The target is the bacterial 3-oxoacyl-[acyl-carrier-protein] reductase FabG.

Target sequence: MPNALVTGAGTGIGKAIAERLARDGFKVWVTDLDGERAKAVGEALGMPYLPLDVTSRKDLEAARDRVFREDGRLDVLVANAGVSTMNRFLDLTEEEWDFNLTVNAKGTFLTLQTFARAMVHQPLMPGRELRGKIIAIASMAARQAAPLLAHYTASKFAVLGLVQAVAKELAPYRITVNAVNPGFVRTSMQEREVLWESQLRGISPEEVVQEYIRQTPLGRLELPEDVAKVVSFLAGPDSDFITGEAVEVNGGAWIF

Starting binder sequence: MSPKARRQLKFLIRRYQAAPPGSDEARQMKLHVIRYARRNGFDLEDSIPDPDLDAWARAFLAT

Predicted complex (target, then binder):
């Protein structure tokens, strides 16, 4: 039975990824900063769960050590934990900048490095040419900058840069590293962003949502499950020759 | 406590206070406040010598 660990799996995109990988036949370690939400998801799936702060090297090392002690390996790592806030660039404080950069950029770096340090020593996956697979959840904002999101945008561009560099370095160890870039996904995070944008622009939350939909050629908000399907592809054997790539899953909201 | 850590904690507390009560954001920001405080050697339940930060911590704990 292949295994996976998903960060930020207590809600939203991460929860949908954990649910999809469980349905695919993975043993899924459900992790989240909110240990009670990780527990709720893990119990619903019959899967192990842990509280996990991706900005804490100590927490990450403890999670890695437990996974390797119980399972002896990690086949798929999904680095999904992240935060988002909005502000006008001229009003953006160093504290708001640091919050987004620390969780999204540094947190992804710490997550990838902590687990990769163990994964490089594990055997190849049975019948495959790879030891394991790493998938980072970035954002369409990592390709198409958006007003009010300078700090978030910078943090997600950093994730893509990290994925590219680490993919080259881990290829000799037969570990792939890829990203997924979601668009306007219906989550509690986006609901909060809609309210911030509404307040900052002086338009209704409904108008903000309609603008997101108008920007999306497939004509609706993305669902967490739309993202999870692509993560499933990157976690499975059909993508074993893909590394260093970022897959756009945004309904055409941004076309590369 | 370094001045940088103090400013960062105050930012996190303000984000928590601004979040709609009972929302996912409020829940997540509460955890960010607690985790950041512990990492920097604070226990928010203890008396804090910085009166501005102490007032914010007491307001936070009351919610």
């Amino acid at each position: 039975m292949p295994n996976a660990l998903v960060t930020g799996a207590g809600t939203g995109i991460g929860k949908a990824i954990a649910e999809r990988l469980a349905r695919d036949g993975f043993k899924v370690w459900v992790t989240d900063l909110d240990g009670e939400r990780a527990k709720a998801v893990g119990e619903a799936l019959g899967m192990p769960y842990l509280p996990l702060d991706v900005t804490s090297r100590k927490d990450l090392e403890a999670a890695r050590d437990r996974v390797f002690r119980e399972d002896g390996r990690l086949d798929v790592l999904v680095a999904n934990a992240g935060v988002s806030t909005m502000n006008r660039f001229l009003d953006l404080t160093e504290e708001e900048w640091d919050f987004n950069l620390t969780v999204n950029a540094k947190g992804t770096f710490l997550t990838l490095q902590t687990f990769a340090r163990a994964m490089v020593h594990q055997p190849l996956m049975p019948g495959r040419e790879l030891r394991g697979k790493i998938i980072a959840i970035a954002s369409m904002a990592a390709r198409q900058a958006a007003p009010l999101l300078a700090h978030y945008t910078a943090s997600k561009f950093a994730v893509l840069g990290l994925v590219q560099a680490v993919a080259k370095e881990l290829a000799p160890y037969r570990i792939t590293v890829n990203a997924v870039n979601p668009g306007f996904v219906r989550t509690s995070m986006q609901e909060r962003e809609v309210l911030w944008e509404s307040q900052l622009r002086g338009i209704s939350p409904e108008e903000v949502v309609q603008e997101y939909i108008r920007q999306t050629p497939l004509g609706r908000l993305e669902l967490p499950e739309d993202v999870a399907k692509v993560v499933s592809f990157l976690a499975g054997p059909d993508s074993d020759f893909i590394t260093g790539e970022a897959v756009e899953v945004n309904g055409g909201a941004w076309i590369f | 406590m370094s001045p940088k850590a103090r400013r960062q904690l105050k930012f996190l507390i303000r984000r928590y206070q601004a979040a709609p009560p009972g929302s996912d954001e409020a829940r997540q920001m509460k955890l960010h406040v607690i985790r950041y405080a512990r990492r920097n050697g604070f226990d928010l339940e203890d008396s804090i010598p910085d009166p501005d930060l102490d007032a914010w911590a007491r307001a936070f704990l009351a919610t």

All structures and binding changes here are computed predictions, and none has been confirmed by measurement.

Round 1 makes the swaps A18→G and R27→I in the binder, and the prediction places this variant below its parent, the starting sequence. Position 18, in the first helix, has no stable contact with the target as either residue. R27, in the second helix, forms a salt bridge with the target's D34 while lying against the like-charged R37. Isoleucine keeps the R37 contact but gives up the bridge. That loss may be the cost, though glycine can also destabilize a helix. Neither swap is kept.

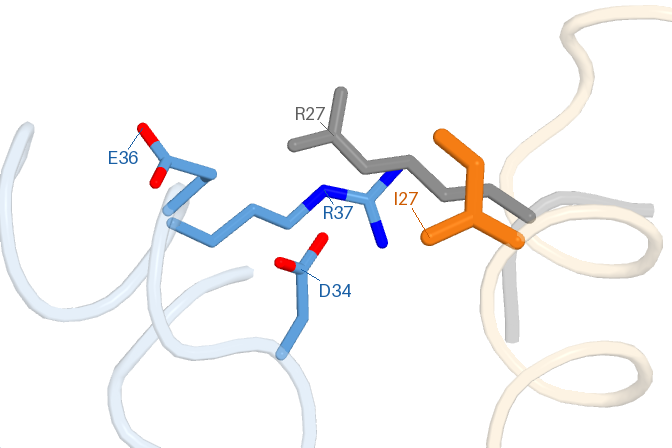
R27→I beside the target's D34, E36 and R37, with the old side chain in gray, the new one in orange and target residues in blue. In every panel, a dashed line is a polar contact in that particular model; the text goes by what most predictions agree on, which may be fewer bonds.

Round 2 tries R15→N with E25→I, and the variant is predicted to bind better than the parent sequence. In the first helix, R15 rests against the target's W196, whereas asparagine hydrogen-bonds to the target's R192. In the second helix, isoleucine gives up E25's salt bridge with R192 but lies against the target's S188, M189 and R192, with a backbone hydrogen bond to S188. Removing a positive charge near R192 may help, as may the broader packing. Both swaps enter the parent sequence.

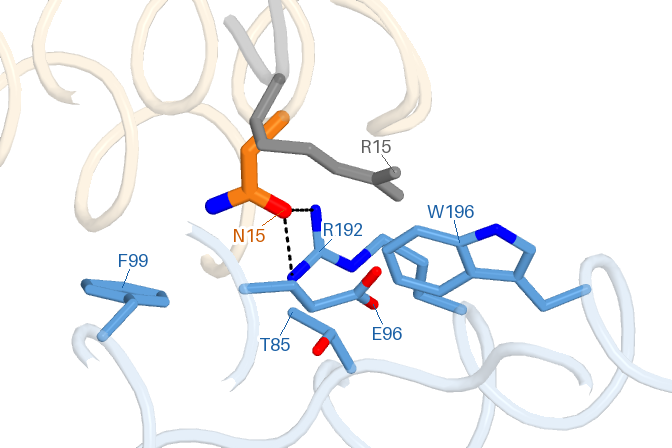
R15→N with the target's T85, E96, F99, R192 and W196.

Carrying N15→M and I25→E, the round 3 binder improves on the parent sequence in predicted binding. M15 trades the hydrogen bonds to R192 for contact with the target's W196. The restored E25 regains its salt bridge with R192 and also touches W196, while the binder's D24 recovers a hydrogen bond to the target's S188 that round 2 had lost. A flexible, uncharged methionine plausibly suits the tryptophan ring while leaving R192 to pair with glutamate. This variant becomes the parent sequence.

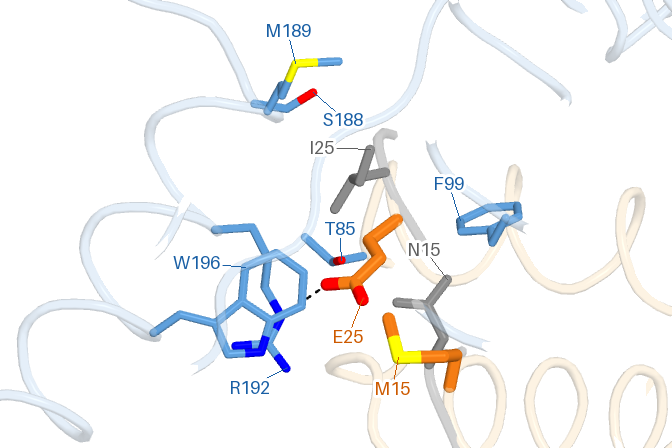
I25→E and N15→M among target residues including S188, R192 and W196.

Think of round 4, M15→N with E25→Y, as a predicted downgrade to binding. Asparagine only grazes the target's T85, F99 and W196. Tyrosine stays against R192 and W196 and hydrogen-bonds to the backbone of the target's S84, but it cannot form a salt bridge. The binder's D24 also loses its bond to S188. New contacts appear elsewhere, yet they seem not to make up for these losses, so the parent sequence stays.

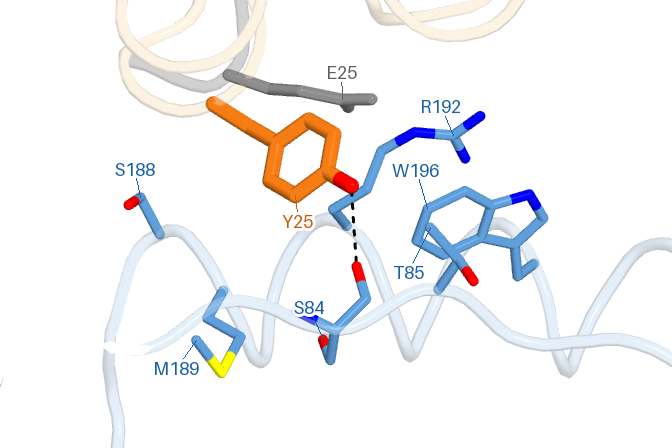
E25→Y among target residues including S84, R192 and W196.

In round 5, M15→I and D24→E leave the binder's modelled hold on the target far looser than the parent's. Isoleucine still meets W196, although the binder's E25 no longer does. In the second helix, D24 links two parts of the target, with a salt bridge to R37 and a hydrogen bond to S188. The longer glutamate keeps the bridge but touches the target's T11 in place of S188. Side-chain length may matter here, or the branched isoleucine may fit poorly. Both are dropped.

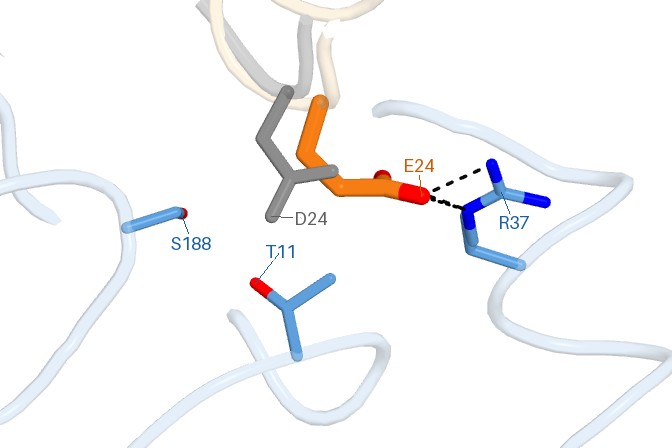
D24→E with the target's T11, R37 and S188.

Round 6 pairs F11→V with M15→I, and the calculation puts it far below the parent sequence. The ring of F11, in the first helix, spreads across the target's E95, E96 and F99, while the smaller valine reaches only E95. I15 now touches the target's T85 and F99 as well as W196, but the binder loses its D24 bond to S188 and its E25 contact with W196. Lost aromatic coverage is a plausible cause, though isoleucine may share the blame. Neither is kept.

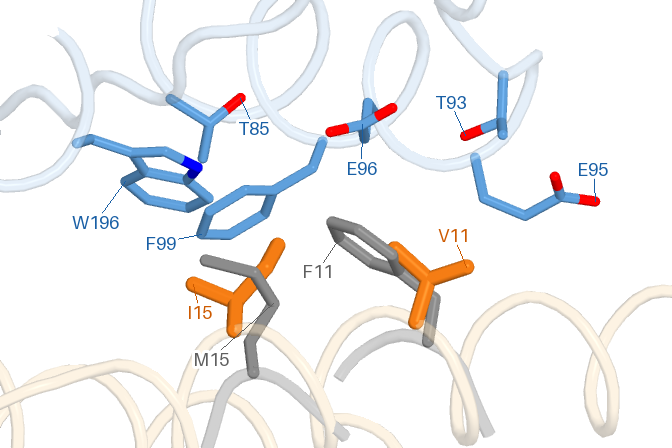
F11→V and M15→I among target residues including E95, E96, F99 and W196.

The round 7 variant, with E25→L and H32→Y, is expected to be a far worse binder than the parent sequence. Leucine preserves contact with the target's R192 and W196 but removes the salt bridge. H32, in the second helix, sits against the target's L33 and F99. Tyrosine adds V83 and V103 to those partners, while the binder's R35 slips off L33. The larger ring may crowd this hydrophobic patch, so extra contacts need not mean a better fit. The parent stands.

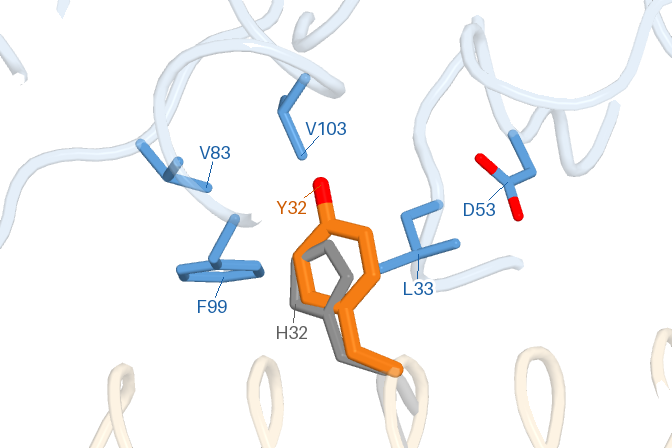
H32→Y with the target's L33, D53, V83, F99 and V103.

With Q8→R and R27→M in round 8, predicted binding is severely impaired relative to the parent sequence. In the parent, Q8 of the first helix lies against the target's E95 and hydrogen-bonds to its backbone, and R27 pairs with the target's D34. The variant cannot be placed reliably on the target, so its new contacts are unknown. Methionine cannot supply R27's charge, but the effect of Q8→R cannot be separated from that. Both swaps are discarded.

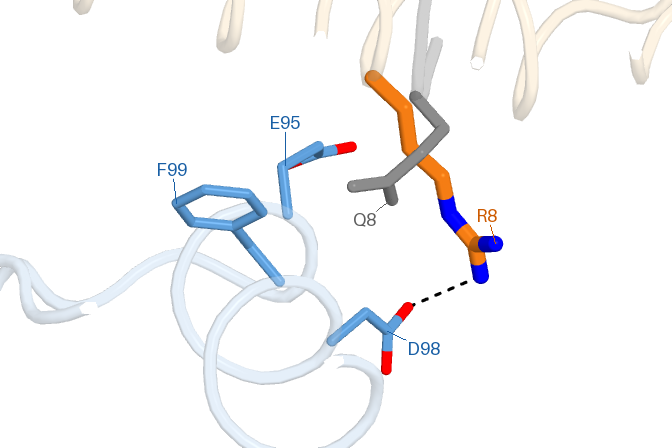
Q8→R near the target's E95, D98 and F99.

Round 9 combines R7→E and E25→L, which amounts to a large predicted downgrade from the parent sequence. R7, in the first helix, forms a salt bridge with the target's E95, and glutamate puts a negative charge beside that acid instead. L25 again touches R192 and W196 with no charge to offer. The binder's Q28 picks up a hydrogen bond to R192, apparently too little to offset the lost bridges and the new repulsion. Neither swap goes forward.

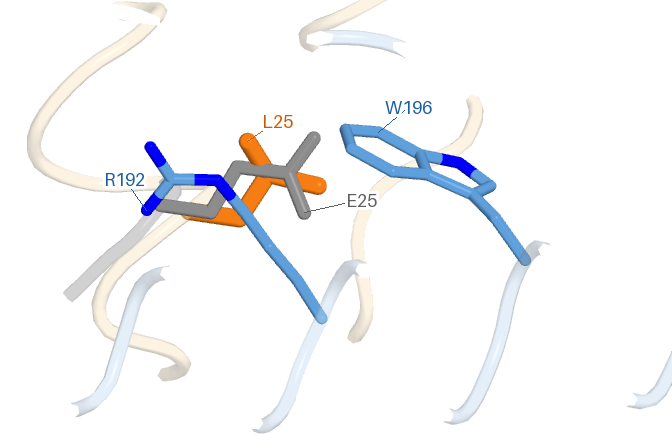
E25→L with the target's R192 and W196.

In round 10, M15→I and R27→L make the computed grip much weaker than the parent's. No trustworthy bound arrangement emerges, so contacts cannot explain the result. The swaps replace the methionine that meets the target's W196 and the arginine that pairs with its D34. Every variant so far with isoleucine at 15, or with a hydrophobic residue at 27, has fallen behind, though always alongside another swap. The parent is retained.

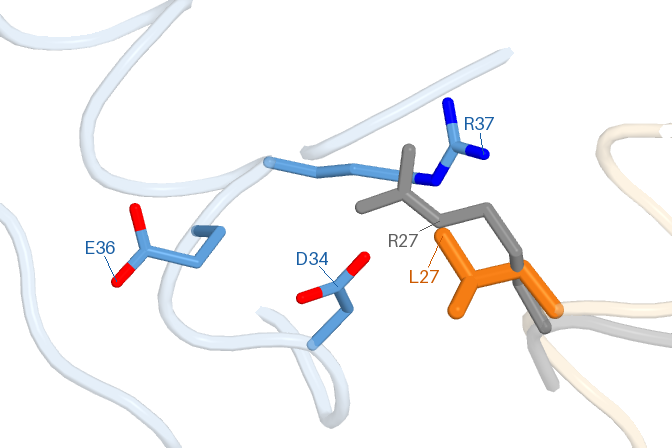
R27→L near the target's D34, E36 and R37.

Round 11 introduces R35→K and R39→Q in the second helix, and the model ranks the pair below the parent sequence. R35 lies along the target's L33 and forms a salt bridge with its D59, while lysine keeps only the L33 contact. R39 hydrogen-bonds to the target's T55, and glutamine bonds to its D53 instead. Arginine's reach and broad charged tip may suit this acidic patch better than either shorter replacement. Both arginines stay.

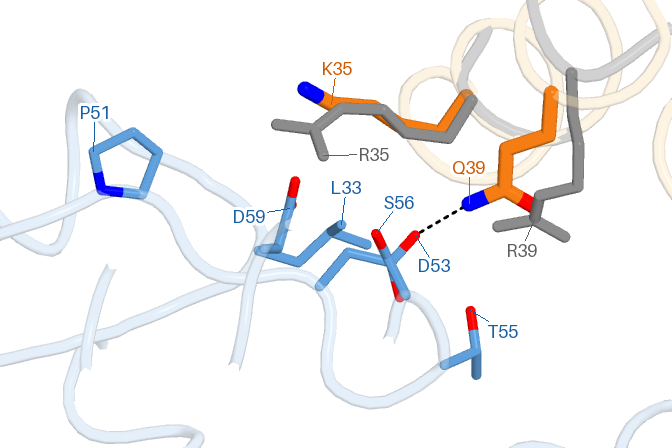
R35→K and R39→Q among target residues including L33, D53, T55 and D59.

R7→L and F11→M, in round 12, give a far poorer predicted binder than the parent sequence. The variant's position on the target is too uncertain to read contacts from. Leucine cannot reproduce R7's salt bridge with the target's E95, and methionine lacks the flat ring that F11 lays over E95, E96 and F99. The two positions lie a helical turn apart, so changing both may undo the hold on that part of the target. Neither is adopted.

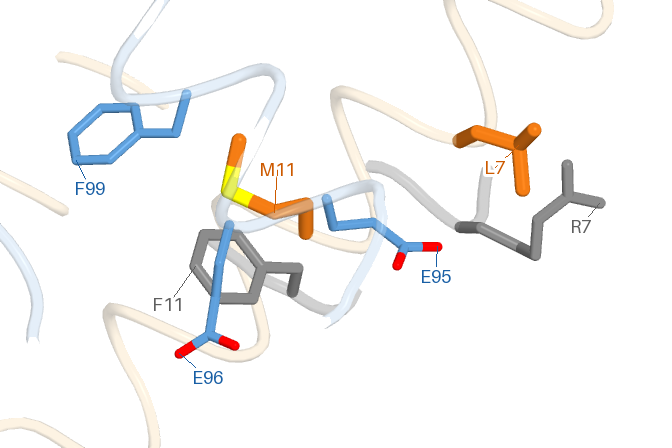
F11→M and R7→L near the target's E95, E96 and F99.

Bearing R27→E and L31→V, the round 13 binder falls far short of the parent sequence in expected affinity. Glutamate loses the salt bridge with the target's D34 and only brushes its R37, so reversing the charge wins no new pairing. Valine, a turn further along the second helix, keeps L31's contacts with the target's L33 and D34. The binder's D24 bond to S188 and E25 contact with W196 also disappear. This fits a need for positive charge at 27, although valine's smaller size could contribute. The parent stays.

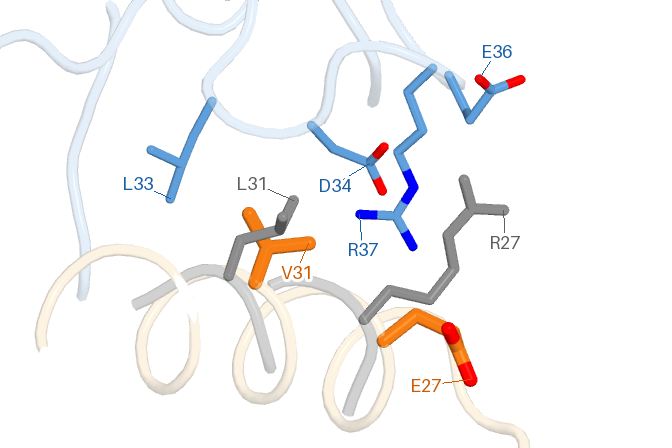
R27→E and L31→V with the target's L33, D34, E36 and R37.

Count round 14, E25→P with L31→H, as a steep step down from the parent sequence in modelled binding. Proline touches the target's S188 and R192 but loses the salt bridge and the W196 contact, and the binder's D24 no longer bonds to S188. Histidine keeps both of L31's target partners and adds a hydrogen bond to D34. That gain may be outweighed by a polar ring against L33, or by proline constraining the helix backbone. Both are set aside.

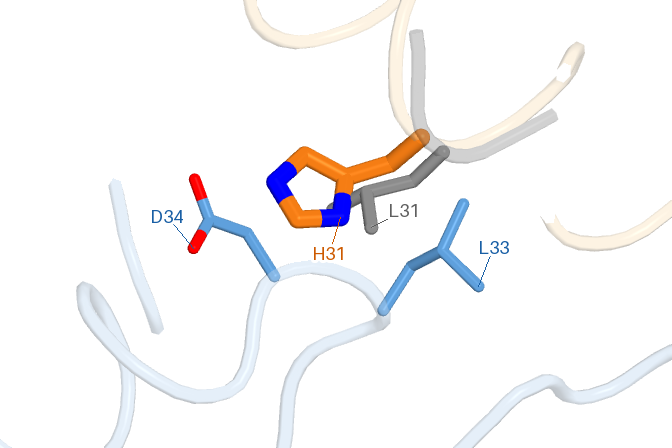
L31→H with the target's L33 and D34.

Round 15's R7→K and M29→Q loosen the predicted hold compared with the parent sequence. Lysine preserves both the contact and the salt bridge with the target's E95. M29, in the second helix, rests on the target's F99, which the polar glutamine scarcely reaches. The visible loss is therefore hydrophobic contact at 29, making it the likelier cause, although lysine is not tested alone. The parent is unchanged.

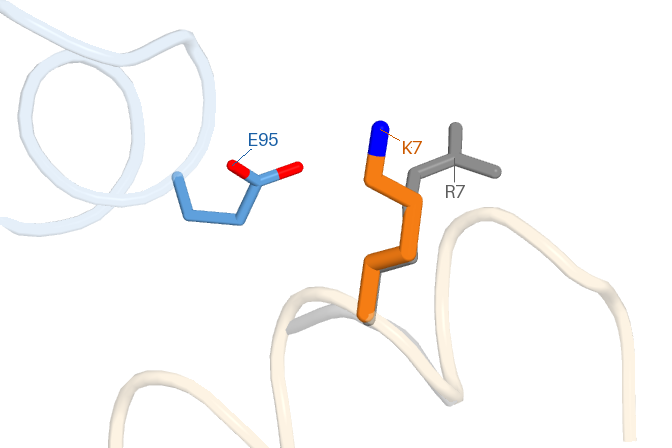
R7→K with the target's E95.

For round 16, L12→A with R35→E, the prediction lands far below the parent sequence. The variant has no dependable bound structure, so any explanation rests on the parent's contacts. There, L12 of the first helix leans on the target's F99, which alanine is probably too short to reach. Glutamate at 35 would face the target's D59 with a like charge, replacing a salt bridge with repulsion. Neither swap is retained.

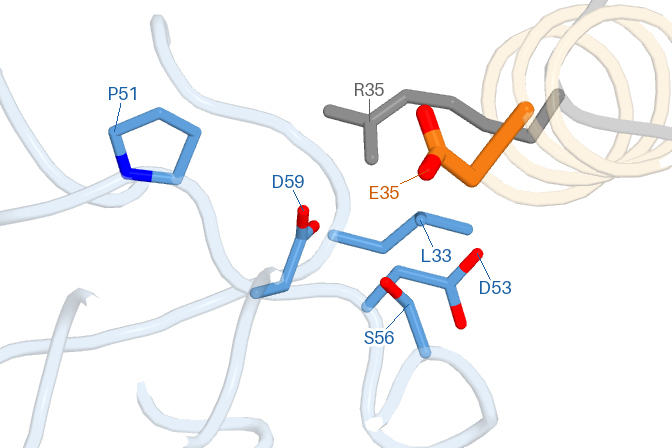
R35→E, with the variant laid onto the parent's pose, near target residues including L33, D53 and D59.

The round 17 variant, with M29→F and L31→I, is predicted to bind less well than the parent sequence. Phenylalanine still meets the target's F99, and isoleucine still meets its L33 and D34. The only contact lost is between the binder's E25 and the target's W196, so contacts explain little here. Side-chain shape may matter even when hydrophobic character is preserved. Both swaps are dropped.

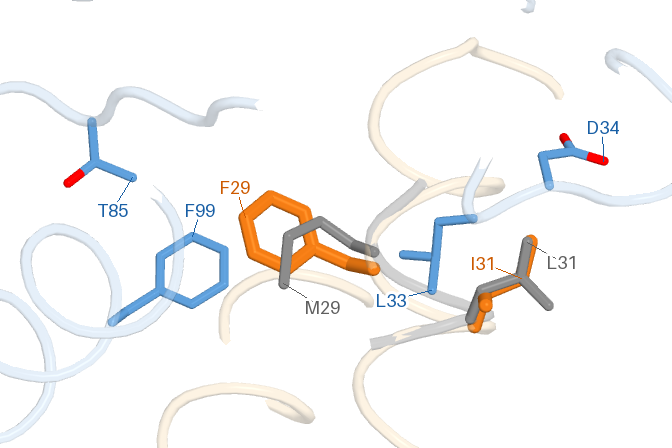
L31→I and M29→F with the target's L33, D34, T85 and F99.

The best design overall comes from round 3. It has a confidently modelled interface and is predicted to bind far better than the starting design. Because position 25 returns to glutamate, the only net change is R15→M, which therefore earns the credit. Both residues touch the target's W196, so the gain may come from placing an uncharged, hydrophobic side chain there, near the target's positive R192.

Final binder sequence: MSPKARRQLKFLIRMYQAAPPGSDEARQMKLHVIRYARRNGFDLEDSIPDPDLDAWARAFLAT

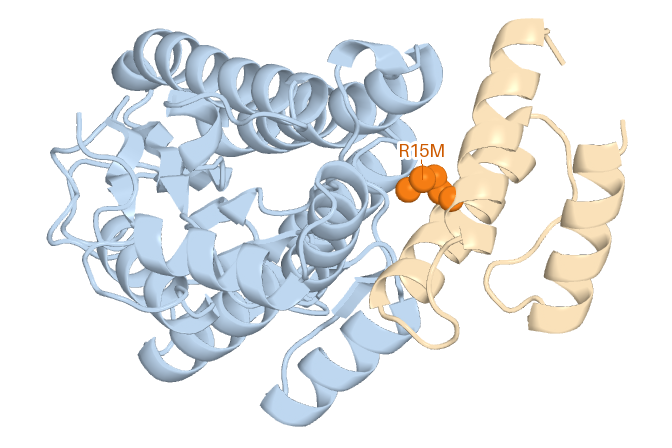
The whole final complex, with the target in pale blue, the binder in pale orange and the side chain that differs from the start as orange spheres.

For this target, the predictions favor well-fitted hydrophobic contacts flanked by complementary charges. The best-supported choice is methionine at binder position 15, against the target's W196. The other preferences are less certain because they come from paired swaps. The target's F99 is best served by the binder's aromatic F11, flexible L12 and M29, and modestly sized H32, while the binder's L31 covers the target's L33.

Around these, the predictions favor positive binder residues facing the target's acids: R7 with E95, R27 with D34 and R35 with D59. The binder's acidic D24 and E25 answer the target's R37 and R192, although round 2 suggests that the E25 bridge is not indispensable. The binder's Q8 and R39 add hydrogen bonds to the target's E95 backbone and T55. The predictions argue against removing or reversing the positive charges, shrinking the side chains around F99, putting isoleucine at 15 or proline at 25, and assuming that a bulkier residue or an extra contact makes a better fit.